Nanobody edits against a DUF2203 domain-containing protein

The site on this DUF2203 domain-containing protein posed a mixed chemical problem. Its helices and N-terminal loop carried acidic groups alongside nonpolar side chains, so a binder had to cover greasy surface without leaving buried charges unpaired.

Target sequence: METDPTYTTDEARRLLPQVRGTLLQLAIERRRADDAHAALHRRLRTADDGAAPNQAPDTDELEATTSELRARVRDLLDHLESLGVVVRDLDAGLVDIPTIRDGELAWLCWRLSDPELAWWHTTSEGFSSRRPL

Starting nanobody: ELQLVESGGGLVQAGGSLTVSCAASGFTFDWYNMGWSRQAPGKERELVAAIKVVDSAKYADTVKGRFTISRDNAKNTLYLQMNSLKPEDTAMYYCAAIRFTYRYGRLTAKYYWGQGTQVTVSG

The predicted pose of the binder on its target:
Amino acid sequence: METDPTYTTDEARRLLPQVRGTLLQLAIERRRADDAHAALHRRLRTADDGAAPNQAPDTDELEATTSELRARVRDLLDHLESLGVVVRDLDAGLVDIPTIRDGELAWLCWRLSDPELAWWHTTSEGFSSRRPL
Amino acid sequence: ELQLVESGGGLVQAGGSLTVSCAASGFTFDWYNMGWSRQAPGKERELVAAIKVVDSAKYADTVKGRFTISRDNAKNTLYLQMNSLKPEDTAMYYCAAIRFTYRYGRLTAKYYWGQGTQVTVSG
């Protein structure tokens, strides 16, 4: 037998809570990473303007925090990829979940603002051309 | 570090039953599709059972109806219940964690293997 990276509609609906939870955690960790990066950037500017380099231990901590948060974001993206789920638009929380339709690969299309999994499109189409299930 | 450790293999007579187990560590077990492959001497490794994170299972035709794959996410453990065993089921059985990647219009699988547990079916 071959591995099957695709999902029926029912399987994808059962997967959806995990996908939703991962996308929501991604939004949280990305905001944290962005905030830590911005704080680091401001700190480096302030240090350049007059602070001695030996006063940068919290700059080292901000660098480590930024790196750790970015690693968490990568792990969450890797989680979705490991399931065969493709992130199309991270800000909208838009994903495609692989399915078979009429014997061919197709995409079950869902974003965070969708109340349920209700749309699909072909591999040559995207969100704007999605069709009702 | 991802680790998969199989156990429960052994010698069993034809028609008998055996359960093999796989203890997983070093990764988030709930995030991975899992499977069992087997390799008989002189043959290529073949996937005989797979289970998705949503607990949907698939089986090779040669084992369908006789083998049952299951997972216990609380224990980070994968199982294969093998019933009505035949001499041709004799093989090294490997636990697999399965990762999918979509690149260049293709879905491909990468496998992470355990060290295997031997199942020998006599008679």

All structures and binding outcomes here were computed, not measured. Numbering runs sequentially along each chain and follows no antibody scheme. Each mutant was compared with the parent, the best design at that point.

V53Y: predicted binding deteriorated sharply versus the parent. Val53, in the binder's CDR2, had rested against target Leu83, and the mutant could not be placed reliably. The ring may have been too bulky for that spot.

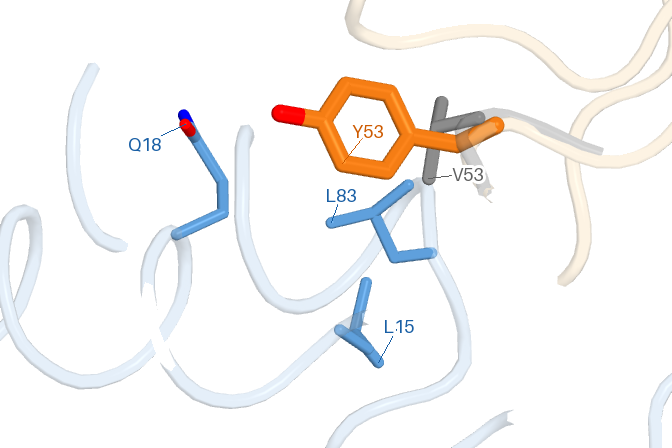
V53Y, with the old side chain in gray, the new one in orange, and target Leu15, Gln18 and Leu83 in blue. Dashes in these pictures mark polar contacts in a single prediction; the text follows the consensus of the predictions, so the two can differ.

Per the model, F100Y probably did not alter affinity. This CDR3 ring still lay against target Thr3 and Pro5, kept its main-chain hydrogen bond with Ser82, and also reached Asp4. The hydroxyl seemed to add little, and phenylalanine stayed.

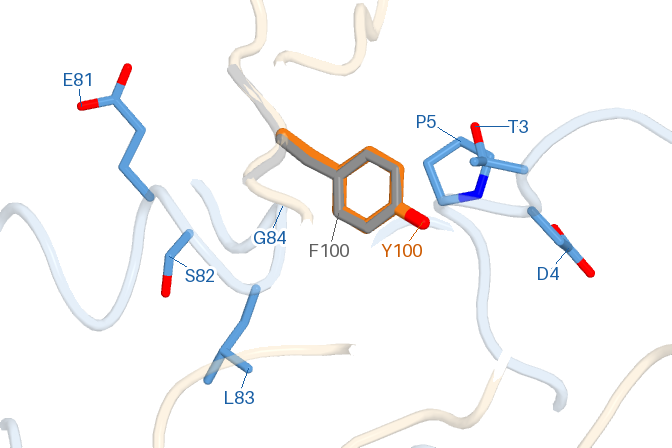
F100Y beside target Thr3, Asp4, Pro5 and Ser82.

The Y102I mutant was predicted to bind less strongly. Tyr102 in CDR3 had covered target strand residues Val86 and Trp107. Isoleucine gave no trustworthy pose, so a preference for a broad ring on this nonpolar patch was only an inference.

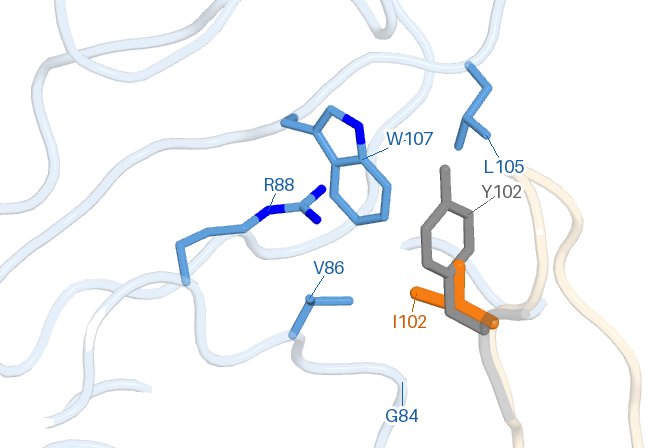
Y102I near target Val86, Leu105 and Trp107.

N33H: modelled binding improved over the parent. Asn33 in CDR1 had only grazed target Tyr7, whereas histidine leaned on it and formed a hydrogen bond. The imidazole probably suited tyrosine by offering a flat face as well as polar nitrogens. This mutant became the parent.

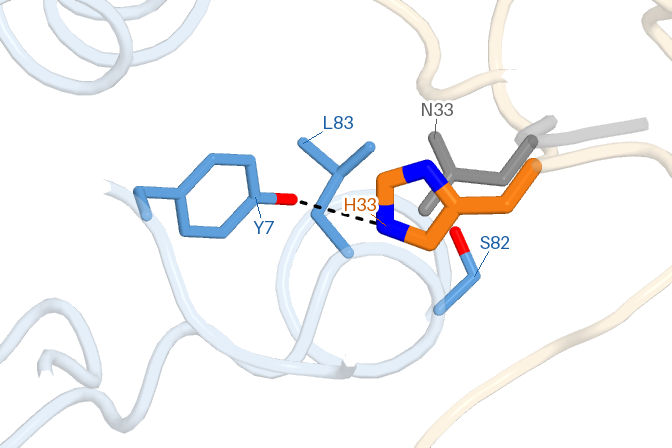
N33H with target Tyr7, Ser82 and Leu83.

Per the model, W31L probably left affinity unchanged. Trp31 in CDR1 had pressed against target His79, with a hydrogen bond to it and a backbone hydrogen bond to Ser82. Leucine lost those bonds but touched Gln18 as well as His79, perhaps in compensation. Tryptophan was retained.

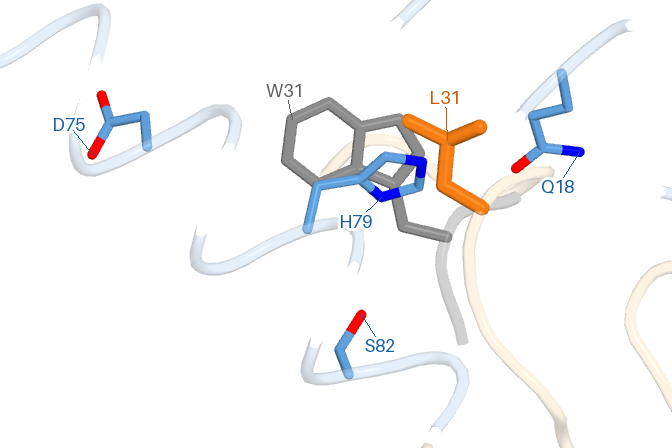
W31L among target Gln18, Asp75, His79 and Ser82.

The V53L mutant was expected to bind far less strongly. As with tyrosine, no dependable pose emerged to show what became of the contact with target Leu83. Leucine is nonpolar and only one carbon larger, which suggested a tight space suited to valine's short, beta-branched shape.

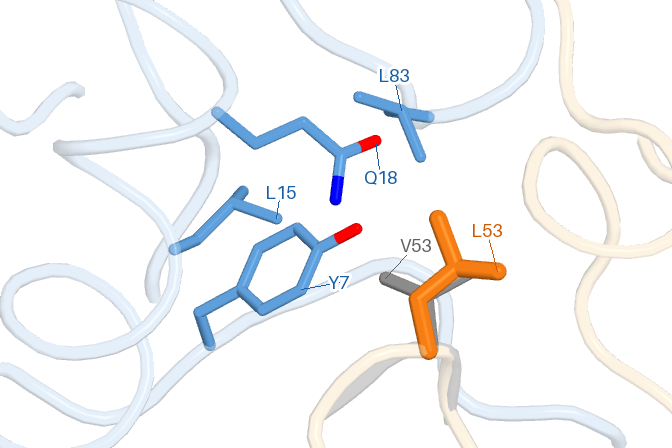
V53L near target Tyr7, Leu15, Gln18 and Leu83.

R99K: computed binding held steady. At this CDR3 position, lysine reproduced arginine's salt bridges to target Asp78 and Glu81 and its contact with Ser82. Either cation apparently served this acidic stretch of helix, and the parent kept arginine.

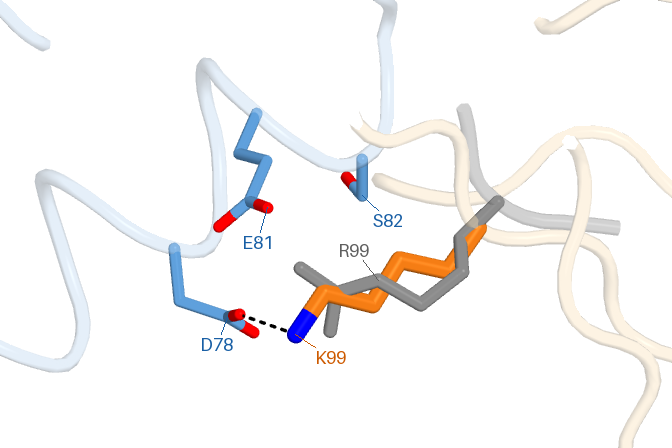
R99K facing target Asp78, Glu81 and Ser82.

Per the model, Y111R probably lowered affinity. Tyr111 in CDR3 had both hydrogen-bonded to target Thr3 and nestled against it, while arginine kept only the bond. The ring's shape may have mattered, or the added charge may have been unwelcome.

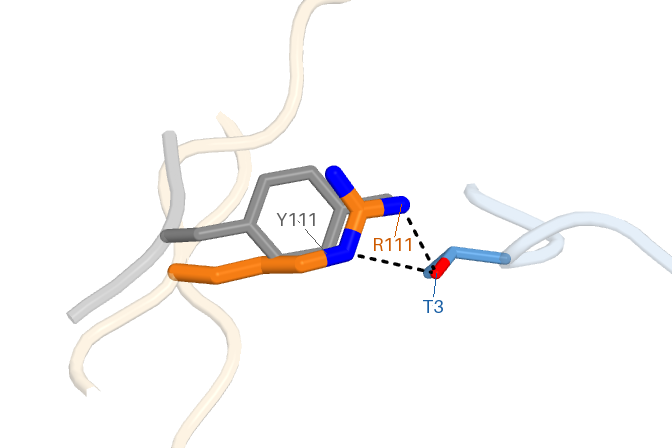
Y111R next to target Thr3.

The W31Y mutant was predicted to bind less strongly. Tyrosine still touched target His79 and preserved the backbone bond to Ser82, but lost the hydrogen bond to His79. Leucine had lost that too without penalty, so this alone did not explain the drop.

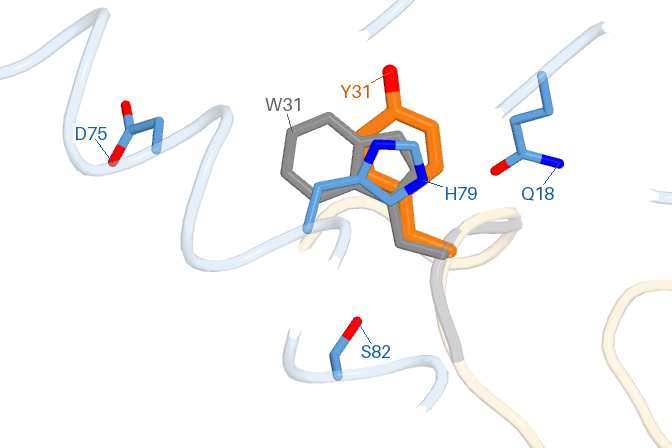
W31Y with target Gln18, Asp75, His79 and Ser82.

D30S: predicted binding improved over the parent. Before and after, this CDR1 residue merely brushed target Gln18, so direct contacts offered no explanation. Removing a negative charge may have eased repulsion from an acidic target. The edit was carried forward with N33H.

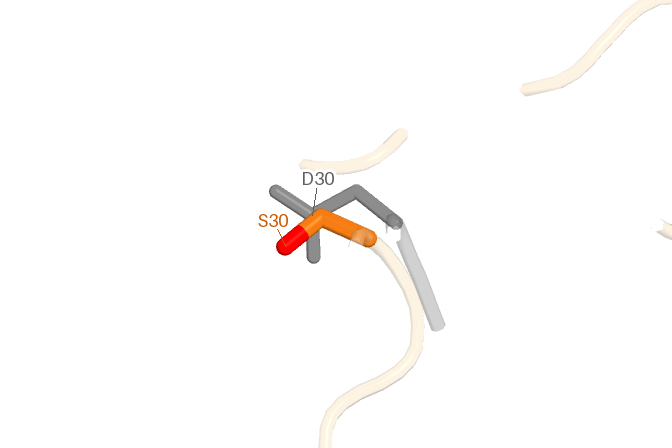
D30S, with no target residue near enough to be drawn.

Per the model, F100Y on this new parent probably made no difference to affinity. Tyrosine hydrogen-bonded to the backbone of target Asp4 and held on to Pro5 and Ser82. It gave up packing against Thr3 and Asp4, however, and binder Tyr111 lost its bond to Thr3. The changes may have cancelled, and the edit was set aside.

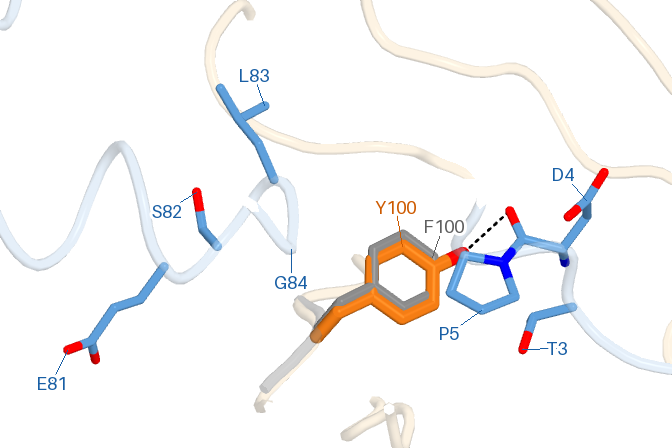
F100Y alongside target Thr3, Asp4, Pro5 and Ser82.

The Y102F mutant was expected to bind about as strongly as the parent. Phenylalanine covered target Val86 and Trp107 as tyrosine had, although binder Lys52 eased away from target Asp4. Taken with the isoleucine result, this implied that the ring mattered more than its hydroxyl. Tyrosine stayed.

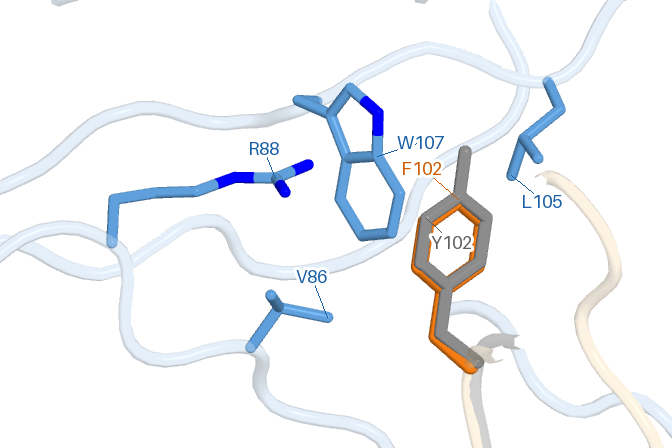
Y102F beside target Val86, Arg88, Leu105 and Trp107.

V54Q: modelled binding deteriorated versus the parent. Val54 in CDR2 had fitted against target Glu11, Arg14 and Leu15, and glutamine reached only Arg14. Binder Trp31 lost its backbone bond to Ser82, and binder Lys52 its packing and salt bridge with Asp4. New contacts from Trp31 to target Leu76 and from His33 to target Leu83 did not make up the difference. A long polar side chain probably fitted this helix face poorly.

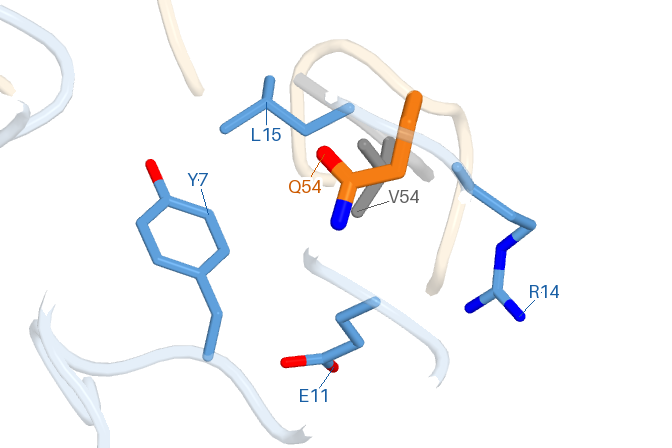
V54Q near target Tyr7, Glu11, Arg14 and Leu15.

Per the model, W31L on the parent carrying Ser30 probably lowered affinity greatly. Tryptophan had spanned target Asp75 and His79 and made the backbone bond to Ser82. Leucine retained only His79, without its earlier Gln18 contact, and binder Lys52 no longer packed against target Asp4. The same edit had been neutral before D30S, suggesting that these neighbouring positions were coupled.

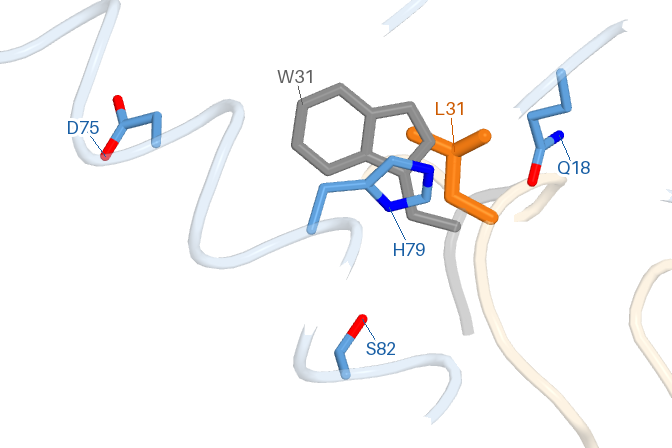
W31L beside target Gln18, Asp75, His79 and Ser82.

The S56M mutant was predicted to bind less strongly. Ser56 in CDR2 had hydrogen-bonded to target Glu11 and Arg14, whereas methionine simply lay against them. Binder Lys52 also lost its packing with target Asp4. The charged pair probably preferred a hydroxyl partner to a nonpolar cover.

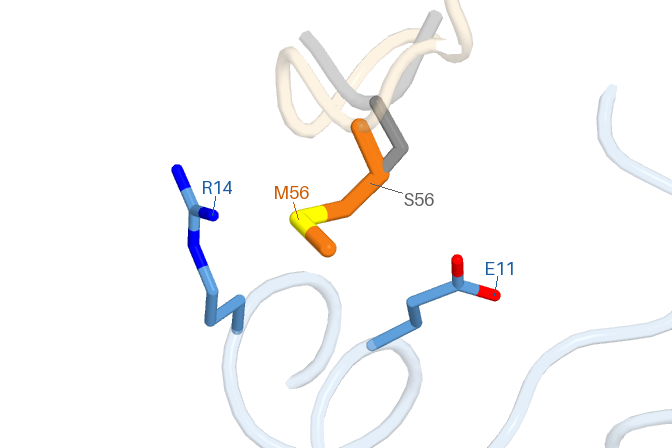
S56M facing target Glu11 and Arg14.

F100P: computed binding improved over the parent. Proline sat against target Pro5 and Gly84, giving up Thr3, Asp4 and the main-chain bond with Ser82. Binder Ala109 now met Thr3, while binder Leu47 lost its packing with Thr3, and binder Lys52 with Asp4 and Tyr7. Proline has no backbone NH to donate, but its rigidity may have set CDR3 in a favorable shape. The edit joined the parent.

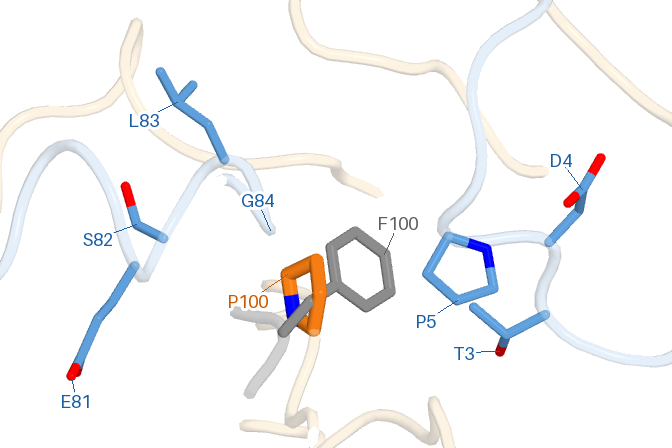
F100P with target Thr3, Pro5, Ser82 and Gly84.

Per the model, R99K next to the new proline probably did not alter affinity. Lysine kept the salt bridge to target Glu81 but let go of Asp78 and Ser82, while binder Tyr111 gained packing against target Thr3. The Asp78 bridge therefore seemed dispensable here. Arginine remained.

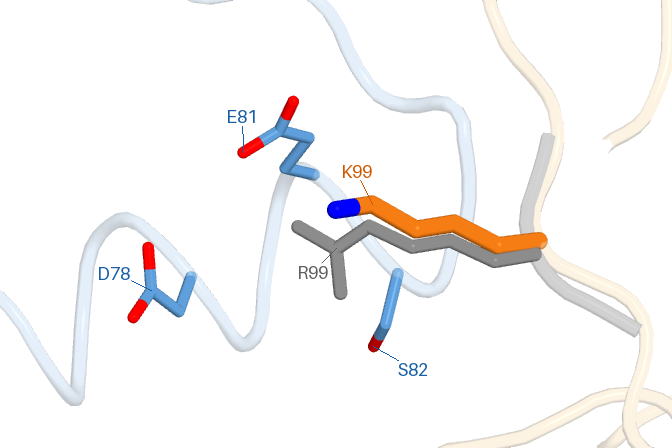
R99K near target Asp78, Glu81 and Ser82.

The best design overall combined D30S, N33H and F100P. Its predicted binding was far better than that of the start, and its interface was modelled with confidence.

Final nanobody: ELQLVESGGGLVQAGGSLTVSCAASGFTFSWYHMGWSRQAPGKERELVAAIKVVDSAKYADTVKGRFTISRDNAKNTLYLQMNSLKPEDTAMYYCAAIRPTYRYGRLTAKYYWGQGTQVTVSG

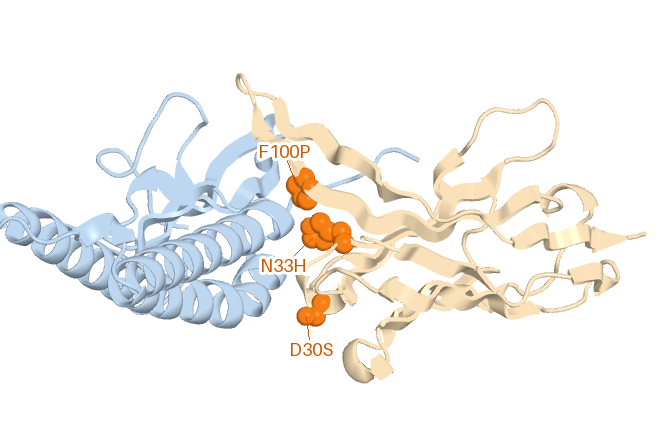
The final complex, with the target in pale blue, the binder in pale orange, and the side chains changed by D30S, N33H and F100P as orange spheres.

For this target, the predictions favored a CDR1 with serine over aspartate at 30, tryptophan at 31 against target His79, and histidine at 33 against target Tyr7. In CDR2 they favored compact valines at 53 and 54, on target Leu83 and Leu15 respectively, and a small hydrogen-bonding residue at 56 for target Glu11 and Arg14. Binder Lys52 and Lys58 paired with target acids, though neither was varied.

In CDR3 the predictions favored proline at 100, an aromatic ring at 102 over target Val86 and Trp107, and tyrosine at 111 beside target Thr3. Either arginine or lysine served at 99, facing target Glu81. They argued against larger side chains at 53, glutamine at 54, methionine at 56, isoleucine at 102, arginine at 111, and replacing Trp31, where an edit tolerated in one parent was costly in another.